# Fitting a Minibinder to a Flavodoxin Helix and Its Neighboring Loops

An arginine stood on a loop of the target, a flavodoxin from Caballeronia, between a glycine and a pair of serines. The binding site stretched from this polar corner to a helix lined with nonpolar side chains. Every structure and binding effect described here was computed, not measured.

Target sequence: MSRVLIVYFSRTGATRRVAAALATTLHADVEEIIDRSDRSGTLGILRCVLDSVMRRSASVEPMRHDLSAYQMVVIGSPVWAGRVSAPVRAWLATHRRRLPRVALFCTLAGRSSESALKELCELAAKQPVARCAISQRNAPQGEESRALNLFAQRIERTLAHIEEIEWAA

Starting binder sequence: HLTEAEKQAIREWYIAEGWGLIAEYGDVREQIEEAEEKDPELEAELERVYQRMERKYEEFERWLAAN

This is the structural model for those sequences.
């Protein structure tokens, strides 16, 4: 059974690709957050992005995995205009009290988004063991792959440290 | 009464307007993050762009409901 669950939202696929790469590296289970908000009409994507920028919540499907089964939850969100996506905001509002140790990542098209990583930390109400921002412009096939590898290594080191403590108890 | 082609053009126009406002909002946020001191004019500009986004979005939703 995996010790890590990756929970993410993806609208265009970029976050999904990062989550899949992390799942392979960490041997993690994966859960995609499903947004139930307005899936009809020509503006579905724009509406999602506008809701996220306006800091509105979304309606998301119930979680399928049991958070208590994991030692680490990795949470990933796309970031638009420096804001965490509305589906991830809603998911964290519902589940943050049940989170174990966390690690956080975001995918973005613009420059720095320290404000988005700060927002993720605040929403999770926990200090993450690792944080990572991945630029969508520089797909995770170059320098972004290096950042992602360092992120995964920090998670792995934390899990190994936990196991060492448990052995010594 | 608008044709389907005309409705589609109007929808595409609203979509383009929406993305433009999101980009403008993001640009102002980046300027605020890059500023070494708080700048009240940038904060006011951010609020103005936010209000424009909300108003345009409501306008488009009303148009969709009618068309």
């Amino acid at each position: 059974m995996s010790r890590v669950l990756i929970v993410y939202f993806s609208r265009t696929g970029a976050t999904r690709r990062v989550a899949a790469a992390l799942a392979t590296t960490l041997h993690a289970d994966v859960e995609e957050i499903i947004d139930r908000s307005d899936r009809s009409g020509t503006l579905g994507i724009l509406r999602c992005v506008l809701d996220s920028v306006m800091r509105r919540s979304a309606s998301v499907e119930p979680m399928r995995h049991d958070l208590s089964a994991y030692q680490m939850v990795v949470i990933g969100s796309p970031v638009w205009a420096g804001r965490v996506s509305a589906p991830v905001r809603a998911w964290l509002a519902t589940h943050r009290r049940r989170l174990p140790r966390v690690a956080l990542f975001c995918t973005l098209a613009g420059r720095s988004s320290e404000s988005a990583l700060k927002e993720l930390c605040e929403l999770a109400a926990k200090q993450p063991v690792a944080r990572c921002a991945i630029s969508q412009r520089n797909a995770p096939q170059g320098e972004e792959s290096r950042a992602l590898n360092l992120f995964a290594q920090r998670i792995e080191r934390t899990l190994a440290h936990i196991e060492e403590i448990e052995w010594a108890a | 009464h608008l044709t389907e082609a005309e409705k589609q053009a109007i929808r595409e126009w609203y979509i383009a307007e929406g993305w433009g406002l999101i980009a403008e909002y993001g640009d102002v946020r980046e300027q605020i993050e890059e500023a070494e001191e708080k700048d009240p004019e940038l904060e006011a500009e951010l609020e103005r762009v936010y209000q424009r986004m909300e108003r345009k979005y409501e306008e488009f939703e009303r148009w969709l409901a009618a068309n």

The binder had two helices. The first laid I15, W19 and I22 against the target helix and reached the loops with Y25, R29, E30 and E33. The second met the target helix through Y50, M53, Y57, F60 and E61. All changes below were made in the binder.

## The rim of the interface

E33R reversed the charge of a first-helix glutamate that hydrogen-bonded to target S115. Predicted binding was about the same. The variant could not be placed confidently on the target, so the arginine's contacts remained unknown.

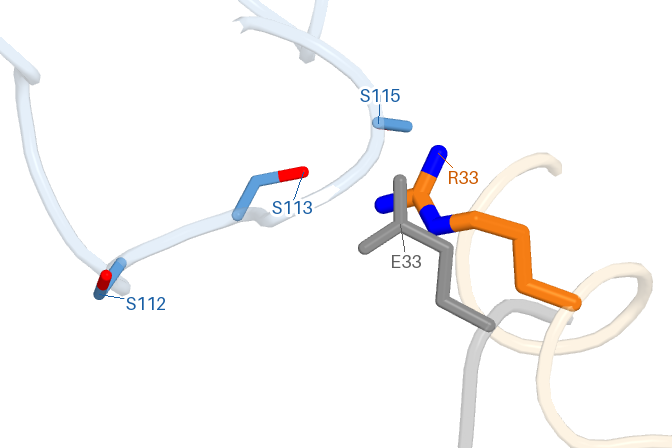
E33R near target S112, S113 and S115, with the old side chain gray, the new one orange and target residues blue. In every panel, a dashed line is a polar contact in that particular model; some don't hold up in repeat predictions, and the text doesn't count them.

R11L replaced a first-helix arginine that had no steady target contact. The calculation had no real preference. The leucine packed against target L43, apparently too peripheral a contact to matter.

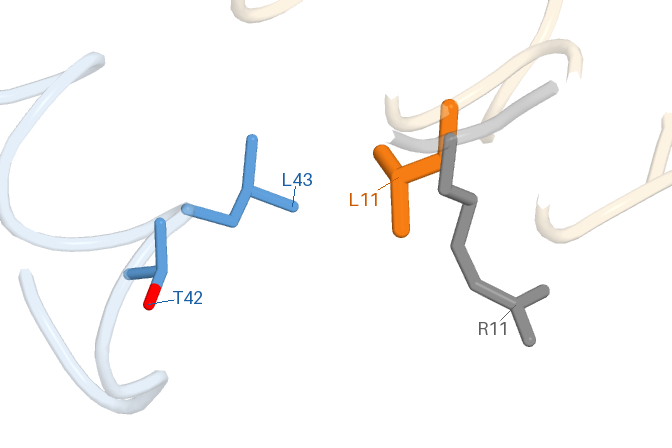
R11L with target T42 and L43.

E33K again replaced the partner of target S115, while M53F altered a second-helix methionine resting on target V53 and M54. This variant was predicted to bind more weakly. Its placement was uncertain, and neither change could be blamed individually.

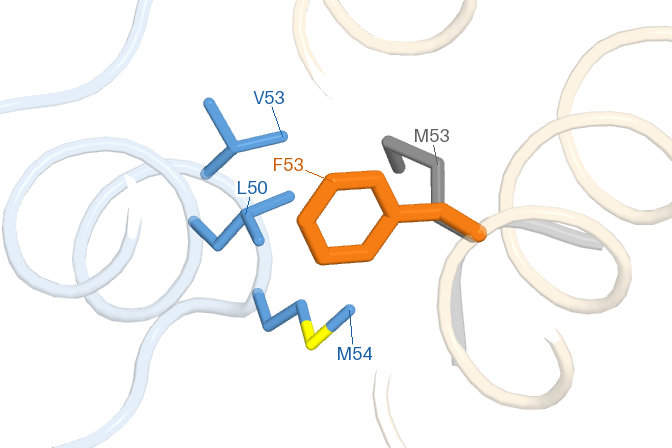
M53F, laid onto the earlier design's pose, with target L50, V53 and M54.

E33I was paired with E34H, changing the glutamate bonded to target S115 and a neighbor without steady contacts. The pair was expected neither to help nor to hurt. I33 packed against S115 and H34 found no partner, suggesting that the hydrogen bond was dispensable.

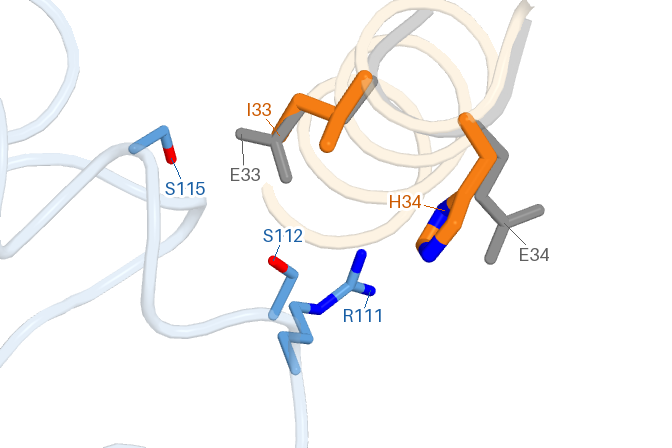
E33I and E34H with target R111, S112 and S115.

Y50I removed a second-helix ring that lay against target M54. The variant came out level in the prediction. I50 made no steady contact, but binder Y25 gained packing on target A81, possibly offsetting the loss. The starting sequence remained the best design so far.

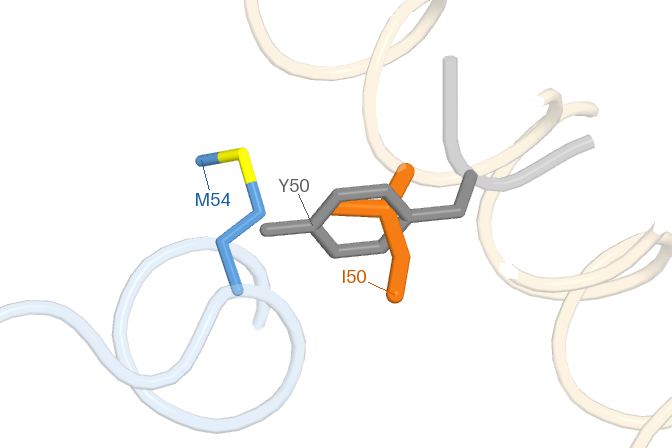
Y50I with target M54.

## The nonpolar helix face and its flanks

W19F shrank the aromatic residue covering target I45, L46 and V49, while D27E lengthened an acid with no steady contact. The variant was predicted to bind more tightly, and both changes were kept. F19 retained I45 and L46 but gave up V49, E27 had no steady partner, and binder F60 gained target L46. The smaller ring may have let the helices settle better, although its effect was not isolated.

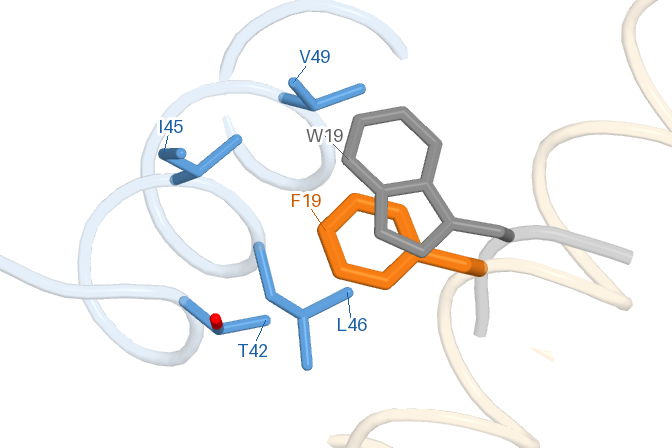
W19F with target T42, I45, L46 and V49.

I22V trimmed a side chain touching target V49 and L50, and L46A shortened a second-helix leucine without steady target contacts. The calculation favored this variant, which became the best design so far. V22 kept the same partners and A46 had none. Elsewhere, binder Y25 gained a hydrogen bond to target R83, E27 a salt bridge to target R111, and Y57 packing on target M54. These scattered gains suggested a small shift in seating, attributable to neither change alone.

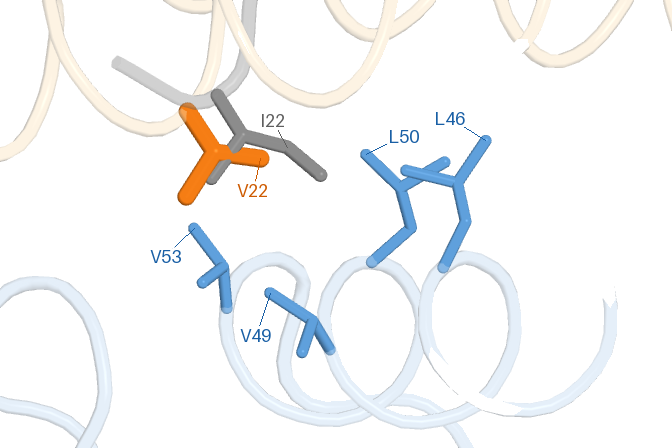
I22V with target L46, V49, L50 and V53.

R29K altered an arginine near the like-charged target R83, and E61Y replaced a glutamate salt-bridged to target R47. Together they were predicted to diminish binding sharply. K29 still faced R83, while Y61 packed against R47 and hydrogen-bonded to it. Losing the charge pair, or arginine's broad hydrogen-bonding tip, could have been responsible.

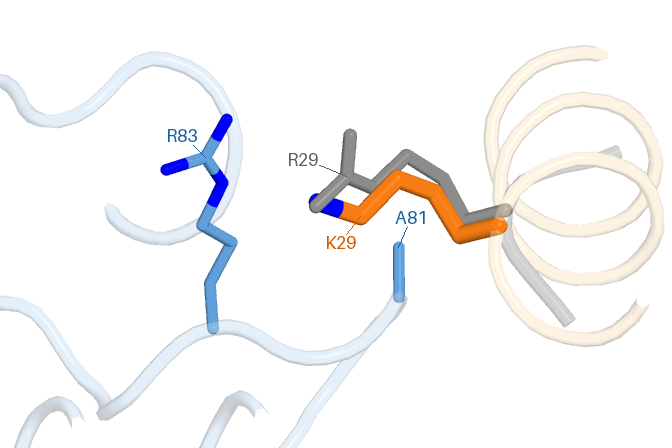
R29K with target A81 and R83.

F19W restored tryptophan where phenylalanine touched target I45 and L46, and D39S changed a binder loop residue lacking steady contacts. The variant fell far behind in the prediction and had no reliable pose. Tryptophan had been accommodated in the starting design, so it may have fitted the revised interface less well, or the serine may have disturbed the loop.

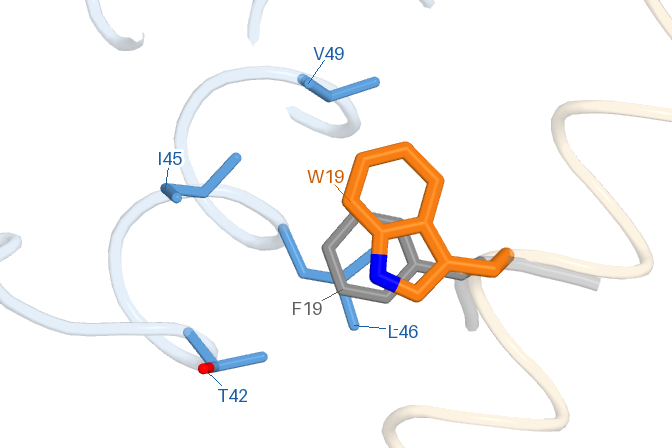
F19W with target T42, I45, L46 and V49.

F19H put a polar ring in place of that same phenylalanine, while E58K reversed a second-helix charge then paired with target R56. Much weaker binding was predicted, again without a trustworthy placement. Histidine might have suited the nonpolar patch poorly, and lysine might have repelled R56, but the effects could not be separated.

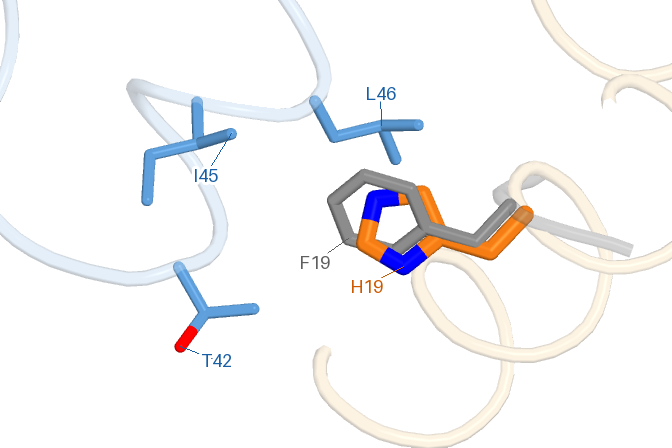
F19H, laid onto the earlier design's pose, with target T42, I45 and L46.

G18L added a side chain where a first-helix glycine had only grazed target L46. This change was predicted to boost binding and was carried forward. L18 packed against target L46 and L50, probably filling a gap, and leucine also generally stabilizes a helix better than glycine. The gain came despite the loss of binder E58's salt bridge to target R56, F60's contact with target L46 and L64's with target L43.

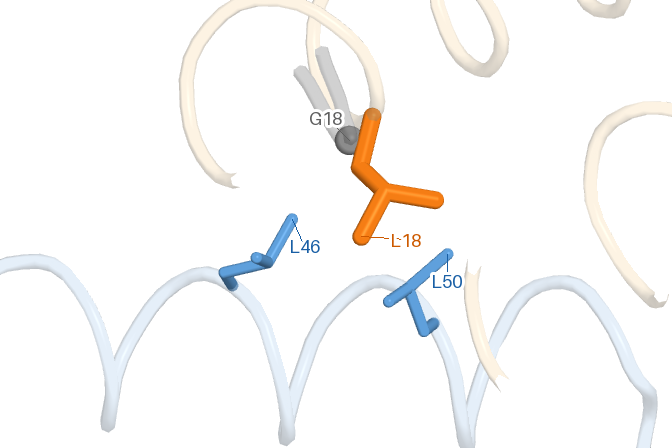
G18L with target L46 and L50.

R11E reversed the charge of the arginine that still lacked a steady partner. Predicted binding hardly moved, and the change was not kept. E11 only brushed target L43, consistent with a position indifferent to basic, acidic or nonpolar side chains.

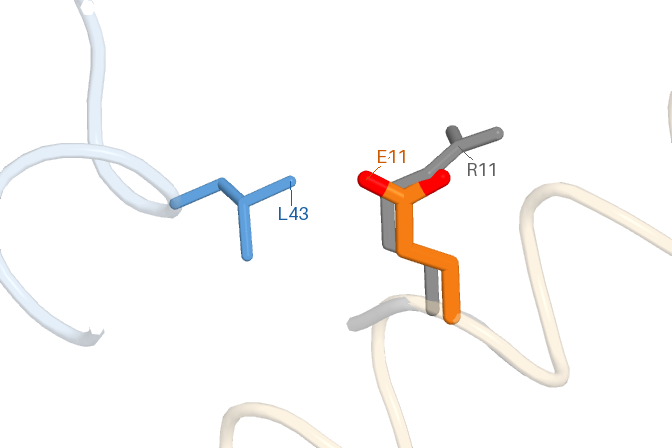
R11E with target L43.

## The loops around target A81 and R111

G26R enlarged a first-helix glycine that lay just within reach of target A81. The calculation disfavored it. R26 packed on A81, and binder E34 gained packing on target R111. The added contacts did not explain the result, though crowding or an extra positive charge near the target's arginines might have.

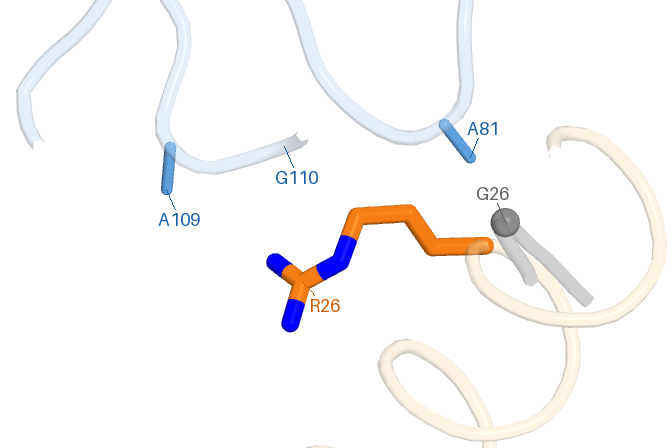
G26R with target A81, A109 and G110.

V22I enlarged the valine now touching only target V49. It came with E30D, shortening an acid that packed on target R111, formed a salt bridge with it and hydrogen-bonded to its backbone. The prediction was essentially a tie, so neither change was kept. I22 regained target L50, and D30 held R111 while adding hydrogen bonds to target S112. Binder R29 lost its bond to the backbone of target A81, perhaps cancelling those gains.

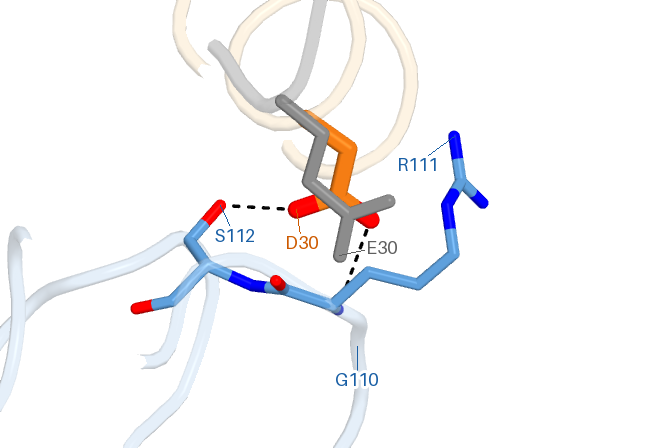
E30D with target G110, R111 and S112.

R29Q replaced the arginine that bonded to target A81's backbone and packed on R83, while Y50R replaced the ring against target M54. The variant came out behind in the prediction. Q29 scarcely reached A81 or R83, and R50 had no steady contact. Binder E27 also lost its salt bridge to target R111, and E33 its bond to target S115. Since Y50 had been replaceable earlier, R29 was the likelier source of the loss, despite its like-charged neighbor.

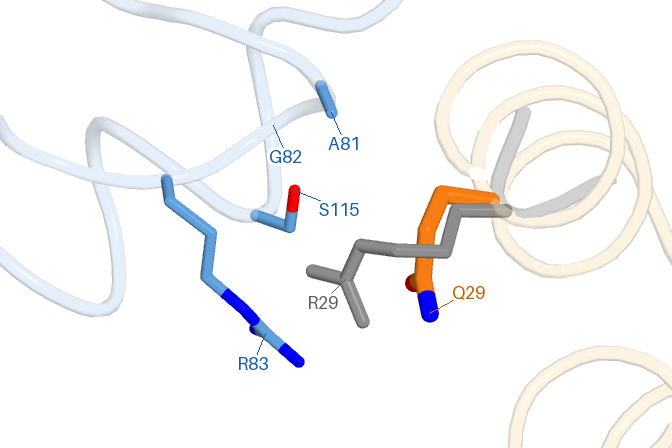
R29Q with target A81, G82, R83 and S115.

G26V replaced the glycine beside target A81, and E33R replaced the glutamate now engaging target E114 and S115. The pair was expected to hurt binding severely. V26 packed on A81, R33 only skimmed target S112, and binder E30 gained a hydrogen bond to S112. However, binder Y25 and R29 lost their bonds to target R83 and A81. E33R alone had been neutral in the starting design, so the evidence leaned toward bulk at position 26 pushing the helix off the loop.

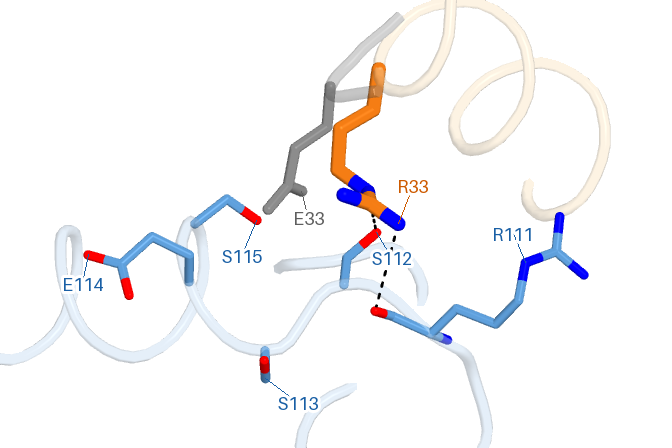
E33R with target R111, S112, S113, E114 and S115.

## What the site asks of a binder

The best design overall carried G18L, W19F, I22V, D27E and L46A. It was predicted to bind far more tightly than the starting design, with a confidently modelled interface.

Final binder sequence: HLTEAEKQAIREWYIAELFGLVAEYGEVREQIEEAEEKDPELEAEAERVYQRMERKYEEFERWLAAN

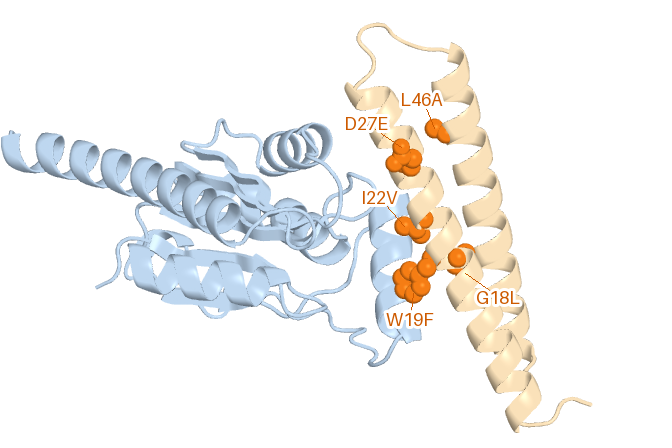
The final complex, with the target pale blue, the binder pale orange and side chains that differ from the start as orange spheres.

The predictions favored close nonpolar coverage of target L43, I45, L46, V49, L50, V53 and M54. Binder I15, L18, F19 and V22 supplied it from one helix, with M53, Y57 and F60 on the other. Leucine at 18 had the clearest support, because it was tested alone. Phenylalanine was the favored ring at 19, always judged alongside another change, and either valine or isoleucine served at 22.

At the loops, the favored design set acids at binder positions 27, 30 and 34 around target R111. Binder Y25 hydrogen-bonded to target R83, and R29 to the backbone of target A81. Positions 11 and 33 were more permissive.

The calculations argued against bulk at binder position 26 and, less directly, against replacing R29 or F19. Extra contacts alone were a poor guide: filling the space at glycine 18 improved predicted binding, whereas filling it at glycine 26 weakened it.